# A nanobody against CutA, substitution by substitution

The surface this binder covers on CutA, a divalent-cation tolerance protein from Myxococcota, spans helices, strands and loops, mixing aromatic and aliphatic side chains with several glutamates. All structures and binding effects here are predicted; none is measured.

Target sequence: MSEPGLRVLLCTAPAEVAPTLARQLLEARLIACANLLPGARALYWWEGELQDEEEVLMLMETPSERAAEAIAALEQAHPYEVPKILGLDPHAVNGPYLEWLRTVTRASAG

Starting nanobody: QVQLVESGGGLVQAGGSLRLSCAVSGRSLSKLAVGWFRQAPGKEREFVAGIFWNLGVTYVADSAKGRFTISRDNAKNSVYLQMDSLKPEDTALYYCAAVRLRFPRSGRSPKSFDYWGQGTQVTVSS

The predicted pose of the binder on its target:
């Protein structure tokens, strides 16, 4: 079975920086789109205490062949030493969106 | 293992300006958040402004919006707080603070910051 050839990237970041991270990836043509969903709460254990911090969830899409490059760019620019960056393979995507996504992420799209 | 030294405080008349400096030293500064906090007599320490070192992205408290600007100088490993249009209620001991952002942490809560400077006094007279 063939996959659609795109990767969904999920990343969380402070609300203050998420737009800048997204802009950097978009300007580098490493992602087609970033949806910034506020209101995420990061609950996790750290040094024996339960943490509860506000974050933005970044939902991004890129061609599968650009995904490793996009992840590396996110990690490099991200303010956290250990950021959460997850790649997911969608089972399906509508054709017009995939076509547009490939167009806007080509290095010679200029 | 981050050290912070504030300077630039002093007396100023209302409406005046001051620039505070925070010299930052230590290993690997790229993943730091650096913030300015202040504490007036009898009050809790409160957030003023912060900067994410790596990206240079800044954020400020509502009380400082439009009047205070935070910036950094990578060559001097310093963070500055430019304070304009000062008011008597800005009178406080101003602290520089930092935290290594391994995981999500509030960039506005004093409890989230691990490293603190000694403070520099700002007094705004009427």
């Amino acid at each position: 079975m063939s996959e659609p050839g795109l990767r969904v990237l999920l990343c969380t970041a402070p609300a203050e920086v998420a737009p800048t991270l997204a802009r950097q990836l978009l300007e580098a043509r490493l992602i087609a789109c970033a949806n910034l969903l506020p209101g995420a709460r990061a609950l996790y254990w750290w040094e024996g205490e339960l943490q509860d911090e506000e974050e933005v969830l970044m939902l991004m899409e890129t061609p599968s062949e650009r995904a490793a490059e996009a992840i590396a760019a996110l990690e490099q620019a991200h303010p956290y030493e250990v950021p959460k960056i997850l790649g997911l393979d969608p089972h399906a995507v509508n054709g017009p969106y995939l076509e547009w996504l490939r167009t806007v992420t080509r290095a010679s799209a200029g | 293992q981050v050290q912070l030294v504030e300077s630039g405080g002093g007396l100023v008349q209302a409406g005046g300006s001051l620039r505070l400096s925070c010299a930052v030293s230590g290993r690997s500064l790229s993943k730091l958040a650096v913030g300015w906090f202040r504490q007036a007599p009898g009050k809790e320490r409160e957030f003023v402004a912060g900067i994410f070192w790596n990206l240079g992205v800044t954020y400020v408290a509502d009380s400082a919006k439009g009047r205070f600007t935070i910036s950094r100088d990578n060559a001097k490993n310093s963070v500055y707080l430019q304070m304009d249009s000062l008011k008597p209620e800005d009178t406080a001991l101003y602290y520089c603070a930092a935290v290594r952002l391994r995981f999500p942490r509030s960039g506005r809560s004093p409890k989230s910051f691990d490293y603190w400077g000694q403070g520099t006094q700002v007094t705004v007279s009427s």

Numbering runs sequentially along each chain, without an antibody scheme. Every substitution is in the binder, and each mutant is built on and compared with the baseline, the best design so far.

## Mutant 1

Q: How does p.Arg102Tyr, in CDR3, affect binding?

A: Predicted binding is essentially unaltered, so the baseline stays. A salt bridge to target Glu81 becomes a packing contact, while the backbone hydrogen bond to target Val82 persists. The positive charge appears dispensable.

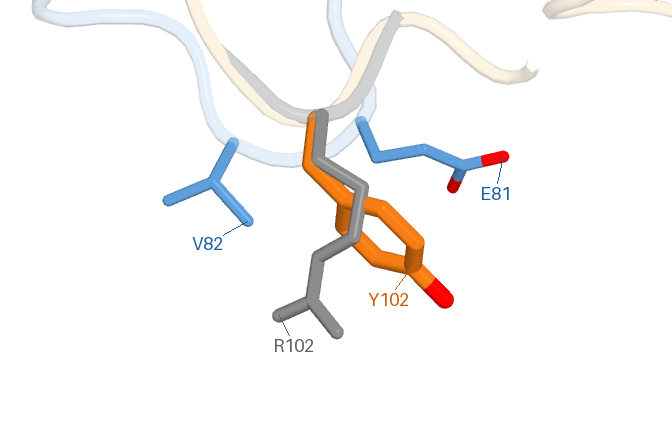
p.Arg102Tyr beside target Glu81 and Val82, with the old side chain gray, the new one orange and target residues blue. Dashes in these pictures mark polar contacts in a single prediction; a bond that most other predictions lack is treated as absent in the text.

## Mutant 2

Q: Do p.Leu55Tyr and p.Val57Ile, in CDR2, tend to improve or spoil binding?

A: They are predicted to spoil it badly and are dropped. Binder Leu55 rests on target Val17, Leu21 and Ala77, whereas tyrosine reaches only Ala77. Isoleucine at 57 keeps target Val17 and Thr20 but loses Glu16. This helical patch may lack room for larger residues, though either substitution could be responsible.

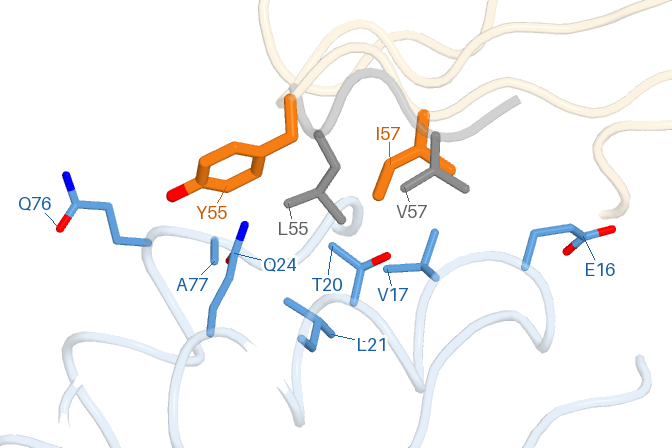
p.Leu55Tyr and p.Val57Ile near target Val17, Thr20, Leu21 and Ala77.

## Mutant 3

Q: If we swap in p.Val57Phe and p.Pro104Tyr, does the binder hold on any differently?

A: Yes, its predicted hold is far weaker, and the baseline stays. Binder Val57 lies against target Glu16, Val17 and Thr20, and CDR3's Pro104 against target Ala42, Tyr44, Glu53, Glu55 and Tyr80. The mutant cannot be placed reliably, so crowding by either new ring is only a guess.

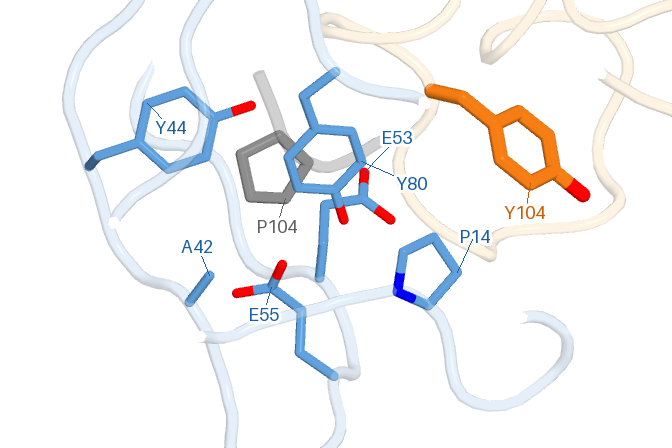
p.Pro104Tyr laid onto the baseline's pose, near target Ala42, Tyr44, Glu55 and Tyr80.

## Mutant 4

Q: Is it true that p.Phe52Glu with p.Ser106Gly would impair recognition?

A: True, predicted recognition is impaired, and both are discarded. In CDR2, Phe52 covers target Pro14, Val17 and Pro79; glutamate retains only Pro79. Glycine at 106 preserves the backbone hydrogen bond to target Glu53. Putting a charge on a nonpolar patch is the likelier cost, although a more flexible CDR3 could contribute.

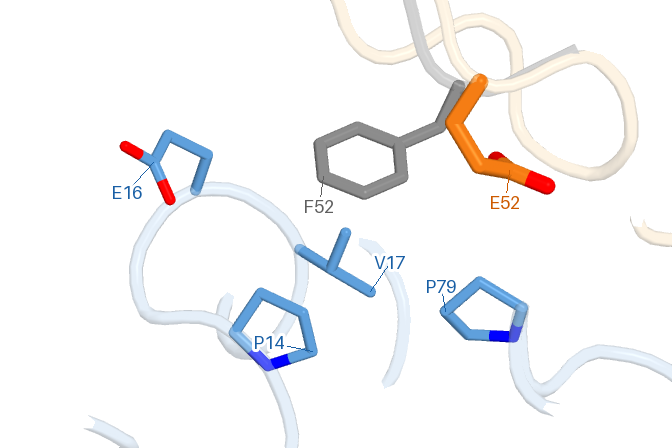
p.Phe52Glu among target Pro14, Glu16, Val17 and Pro79.

## Mutant 5

Q: Do p.Val57Ile and p.Leu101Ser favour binding or disfavour it?

A: They disfavour it in the prediction and are not kept. Isoleucine maintains valine's contacts, but serine at CDR3 position 101 gives up target Pro79 while still touching Tyr80. Binder Arg102 also loses its backbone bond to target Val82, and binder Leu55 leaves target Leu21. Reduced nonpolar cover may matter, but neither substitution is tested alone.

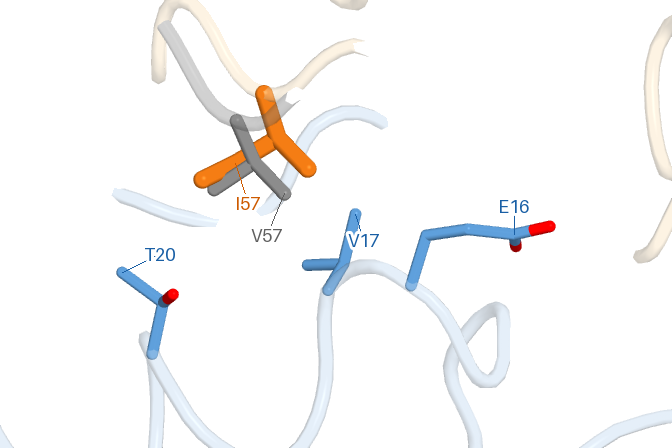
p.Val57Ile against target Glu16, Val17 and Thr20.

## Mutant 6

Q: After p.Pro104Ala, does binding go down?

A: No, predicted binding goes up, and this becomes the baseline. Alanine gives up target Ala42 and Glu53 but retains Tyr44, Glu55 and Tyr80, including the backbone hydrogen bond to Tyr44. Binder Phe103 leaves target Trp46 and gains Tyr80 and Lys84. Removing proline's rigid ring plausibly lets CDR3 settle more comfortably.

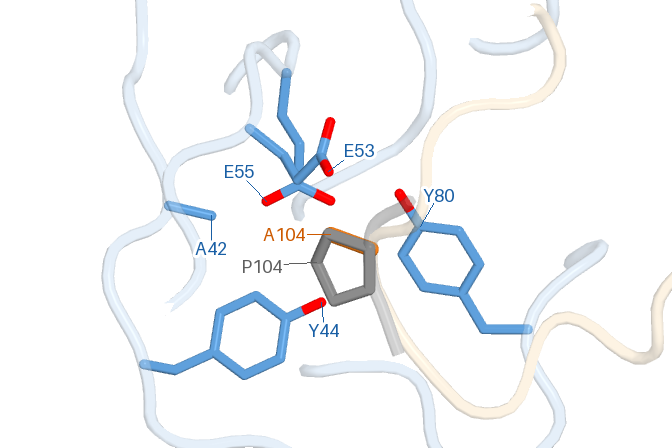
p.Pro104Ala near target Ala42, Tyr44, Glu53, Glu55 and Tyr80.

## Mutant 7

Q: What effect do p.Leu55Gly and p.Phe103Val have on binding?

A: Predicted binding suffers greatly, and the baseline stands. Binder Leu55 covers target Val17, Leu21 and Ala77, while binder Phe103 meets target Tyr44, Tyr80 and Lys84. No trustworthy arrangement emerges for the mutant. Shrinking both residues probably removes too much hydrophobic surface, though their shares are unknown.

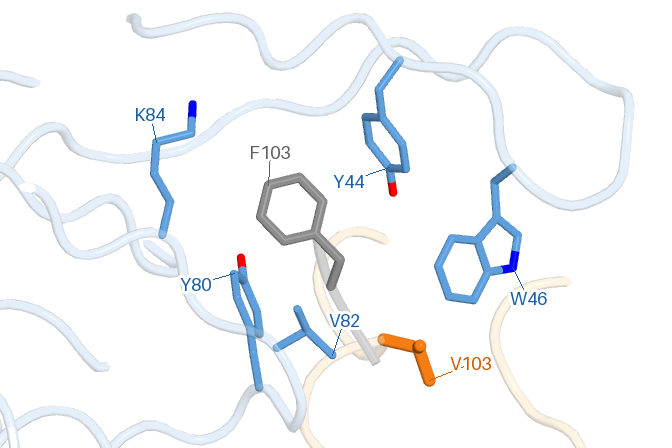
p.Phe103Val laid onto the baseline's pose, near target Tyr44, Tyr80 and Lys84.

## Mutant 8

Q: Does p.Leu101Glu tend to improve or spoil binding?

A: It is predicted to spoil it severely and is dropped. Glutamate keeps target Tyr80 and the backbone bond to Glu81 but, like serine earlier, loses Pro79. Binder Arg102 and Phe103 also stop packing against target Glu81 and Lys84, respectively. The site seems to prefer a nonpolar residue, and an acid near target Glu81 may add repulsion.

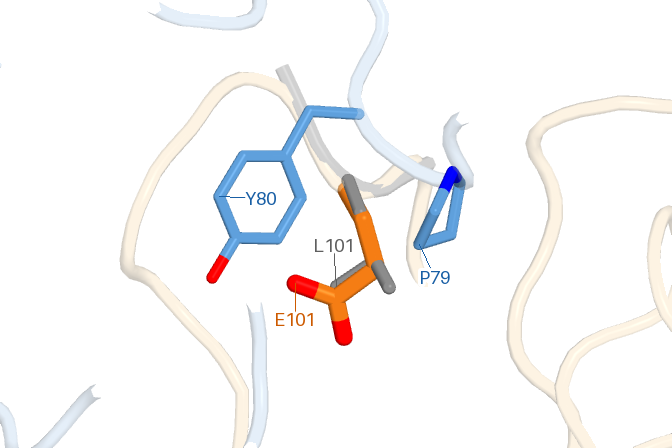
p.Leu101Glu beside target Pro79 and Tyr80.

## Mutant 9

Q: With p.Val57Asn and p.Arg100Glu swapped in, does the binder's hold change?

A: Yes, it is expected to weaken sharply, so neither is kept. In the baseline, binder Val57 touches target Glu16 and Thr20, and CDR3's Arg100 only grazes target Glu81. The mutant's position is too uncertain to read contacts from. Lost nonpolar packing at 57 or charge repulsion at 100 could each contribute.

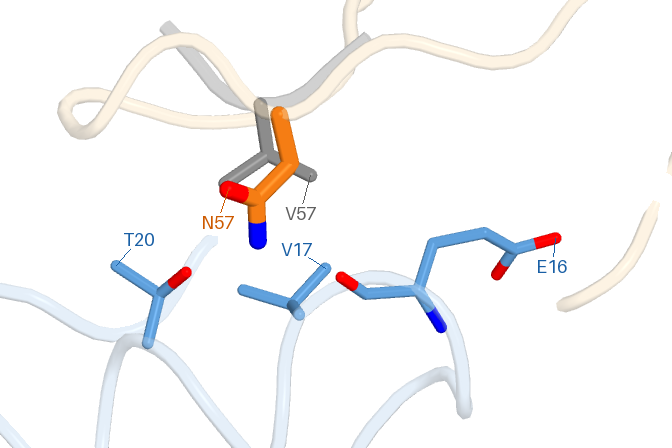
p.Val57Asn laid onto the baseline's pose, near target Glu16, Val17 and Thr20.

## Mutant 10

Q: Is it true that p.Arg102Tyr with p.Gly107His would impair recognition?

A: Not true; predicted recognition improves, and both enter the baseline. In CDR3, Gly107 has no lasting contact, whereas histidine packs against target Pro14 and Glu16 and hydrogen-bonds to Glu16. Tyr102 gives up the salt bridge, stays against target Trp46, and pairs its backbone with target Glu81 as well as Val82. Binder Arg105 gains target Tyr44 and Trp46, while binder Leu101 loses target Pro79. Since p.Arg102Tyr alone was neutral on an earlier baseline, histidine is the likelier contributor, though the two may cooperate.

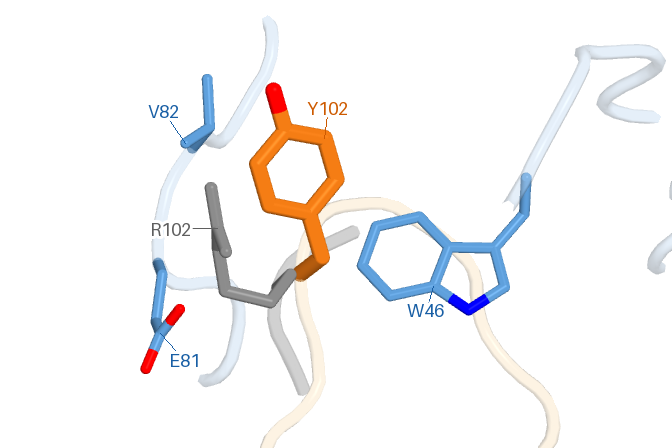
p.Arg102Tyr with target Trp46, Glu81 and Val82.

## Mutant 11

Q: Do p.Lys31Leu and p.Asn54Ser favour binding or disfavour it?

A: They are predicted to disfavour it, and the baseline remains. CDR1's Lys31 hydrogen-bonds to the backbone of target Glu75, Gln76 and His78, where a helix ends; leucine cannot donate such bonds and makes no stable contact. CDR2's Asn54 bonds to the backbone of target Gln76, while serine merely brushes Ala77. Either loss could explain the decline.

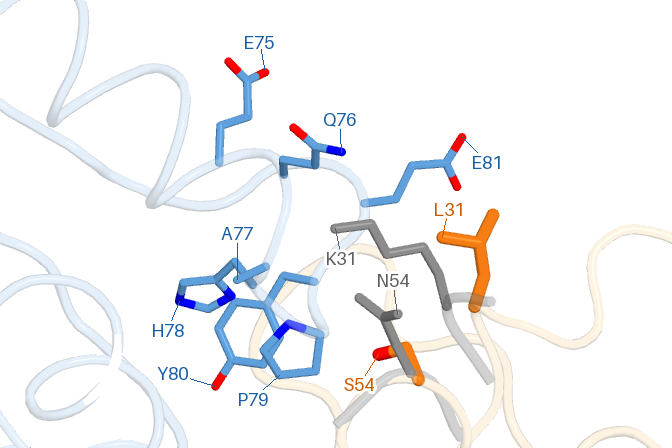
p.Lys31Leu and p.Asn54Ser along the target stretch from Glu75 to Glu81.

## Mutant 12

Q: After p.Ala33Val and p.Arg105Gln, does binding go down?

A: No, it goes up in the prediction, and both are carried forward. CDR1 position 33 has no consistent target contact before or after. Glutamine at 105 repeats arginine's backbone bond to target Tyr44 and its packing on Trp46, while binder Lys31 loses target Gln76 and Pro79. The contacts do not explain the gain.

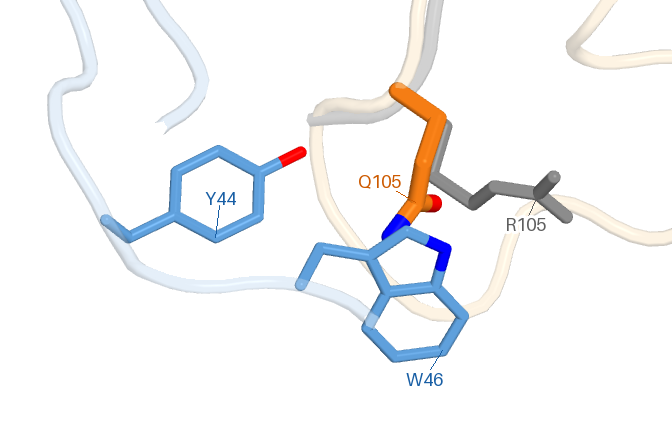
p.Arg105Gln beside target Tyr44 and Trp46.

## Mutant 13

Q: What effect does p.Ala104Pro have on binding?

A: Predicted binding suffers, so alanine stays. Proline regains target Ala42 and binder Phe103 regains target Trp46, but binder Tyr102 loses target Trp46 and its backbone bond to Glu81. Alanine thus outperforms proline in both backgrounds, perhaps because it leaves neighbouring residues freer to fit.

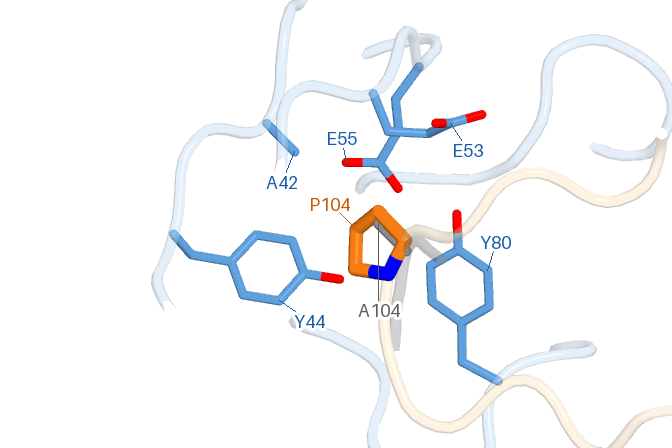
p.Ala104Pro near target Ala42, Tyr44, Glu55 and Tyr80.

## Mutant 14

Q: Do p.Arg100Lys and p.Tyr102Trp tend to improve or spoil binding?

A: They seem to do neither in the prediction, leaving the baseline unchanged. Lysine rests against target Glu81 as arginine does. Tryptophan preserves tyrosine's backbone bonds and packing and adds packing on Glu81, while binder Leu101 loses target Tyr80. These conservative changes appear tolerated together.

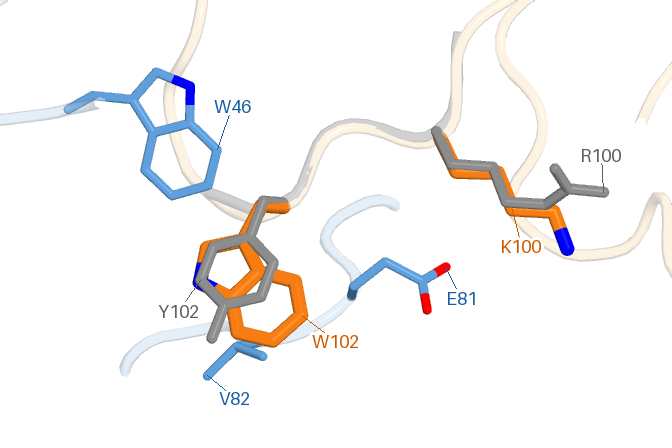
p.Arg100Lys and p.Tyr102Trp near target Trp46, Glu81 and Val82.

## Mutant 15

Q: If we swap in p.Phe103Tyr, does the binder hold on any differently?

A: Not really; the predicted hold is about the same, and phenylalanine stays. Both rings meet target Tyr44, Tyr80 and Lys84. The added hydroxyl hydrogen-bonds to Lys84, but that may only repay the cost of shedding water.

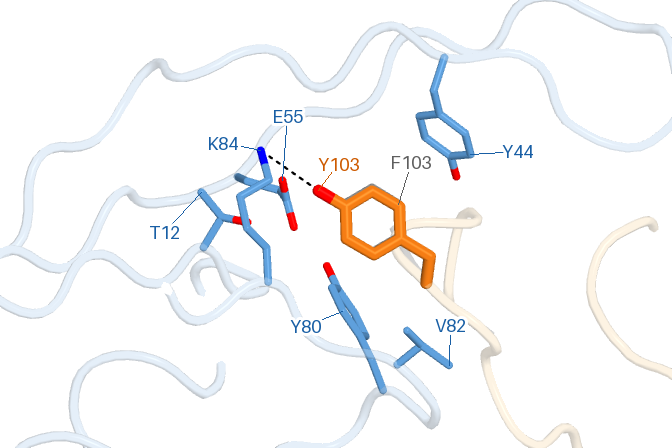
p.Phe103Tyr among target Tyr44, Tyr80, Val82 and Lys84.

## Mutant 16

Q: Is it true that p.Arg108Tyr would impair recognition?

A: Not true; predicted recognition stays steady, and the baseline is retained. At this CDR3 position, a salt bridge to target Glu16 becomes a hydrogen bond. A neutral donor apparently serves about as well as a charged one.

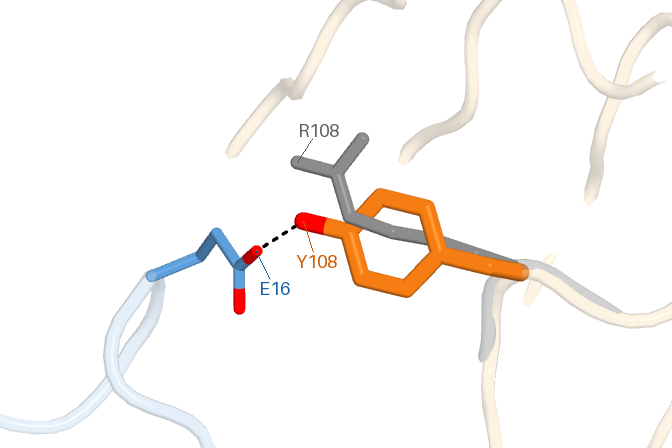
p.Arg108Tyr beside target Glu16.

## Mutant 17

Q: Do p.Tyr102Lys and p.Ala104Arg favour binding or disfavour it?

A: They disfavour it in the prediction and are discarded. Lysine at 102 loses packing on target Val82 and the backbone bond to Glu81. Arginine at 104 adds a hydrogen bond to target Thr12 and a salt bridge to Glu55, but brings its charge near target Lys84. Binder Phe103 loses target Tyr80 and Lys84. Repulsion and disturbed packing may outweigh the new bonds, though neither substitution is isolated.

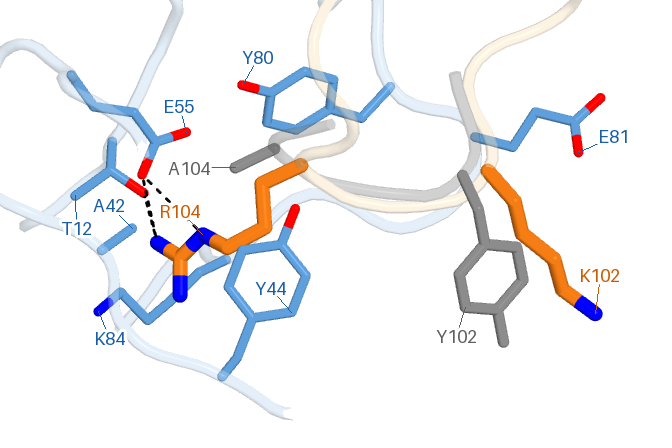
p.Tyr102Lys and p.Ala104Arg near target Thr12, Glu55, Glu81 and Lys84.

## What the target asks of a binder

The best design is mutant 12, carrying p.Ala33Val, p.Arg102Tyr, p.Pro104Ala, p.Arg105Gln and p.Gly107His. It is predicted to bind far better than the starting nanobody, with a confidently modelled interface.

Final sequence: QVQLVESGGGLVQAGGSLRLSCAVSGRSLSKLVVGWFRQAPGKEREFVAGIFWNLGVTYVADSAKGRFTISRDNAKNSVYLQMDSLKPEDTALYYCAAVRLYFAQSHRSPKSFDYWGQGTQVTVSS

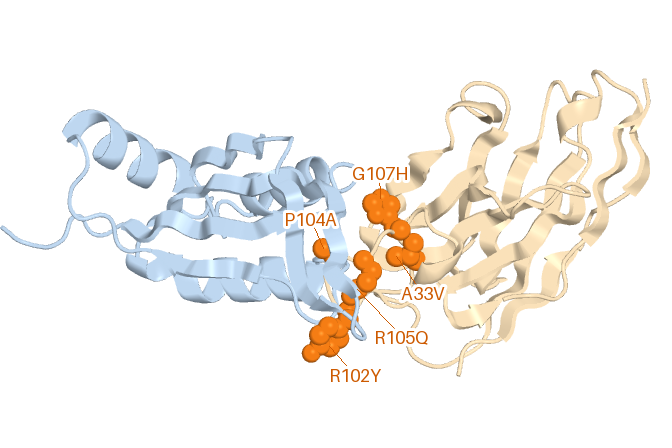
The final complex, with the target pale blue, the binder pale orange and side chains that differ from the start as orange spheres.

The predictions favour a CDR3 whose backbone bonds to target Tyr44, Glu81 and Val82. Along it, they favour nonpolar leucine at binder position 101, an aromatic ring at 103, and small, uncharged alanine rather than proline at 104. Position 102 accommodates arginine, tyrosine or tryptophan. Hydrogen-bond donors at binder positions 107 and 108 suit target Glu16. Binder Val33 and Gln105 help as a pair, for unclear reasons.

Elsewhere, the predictions favour keeping binder Phe52, Leu55 and Val57 on the nonpolar patch around target Val17, and binder Lys31 against the backbone near target His78, although that evidence comes from paired substitutions.

They disfavour an acid at binder position 101 and, less certainly, resizing the CDR2 hydrophobes or making them polar, shrinking 103, and adding bulk or positive charge at 104. An extra hydrogen bond or salt bridge does not by itself ensure better predicted binding.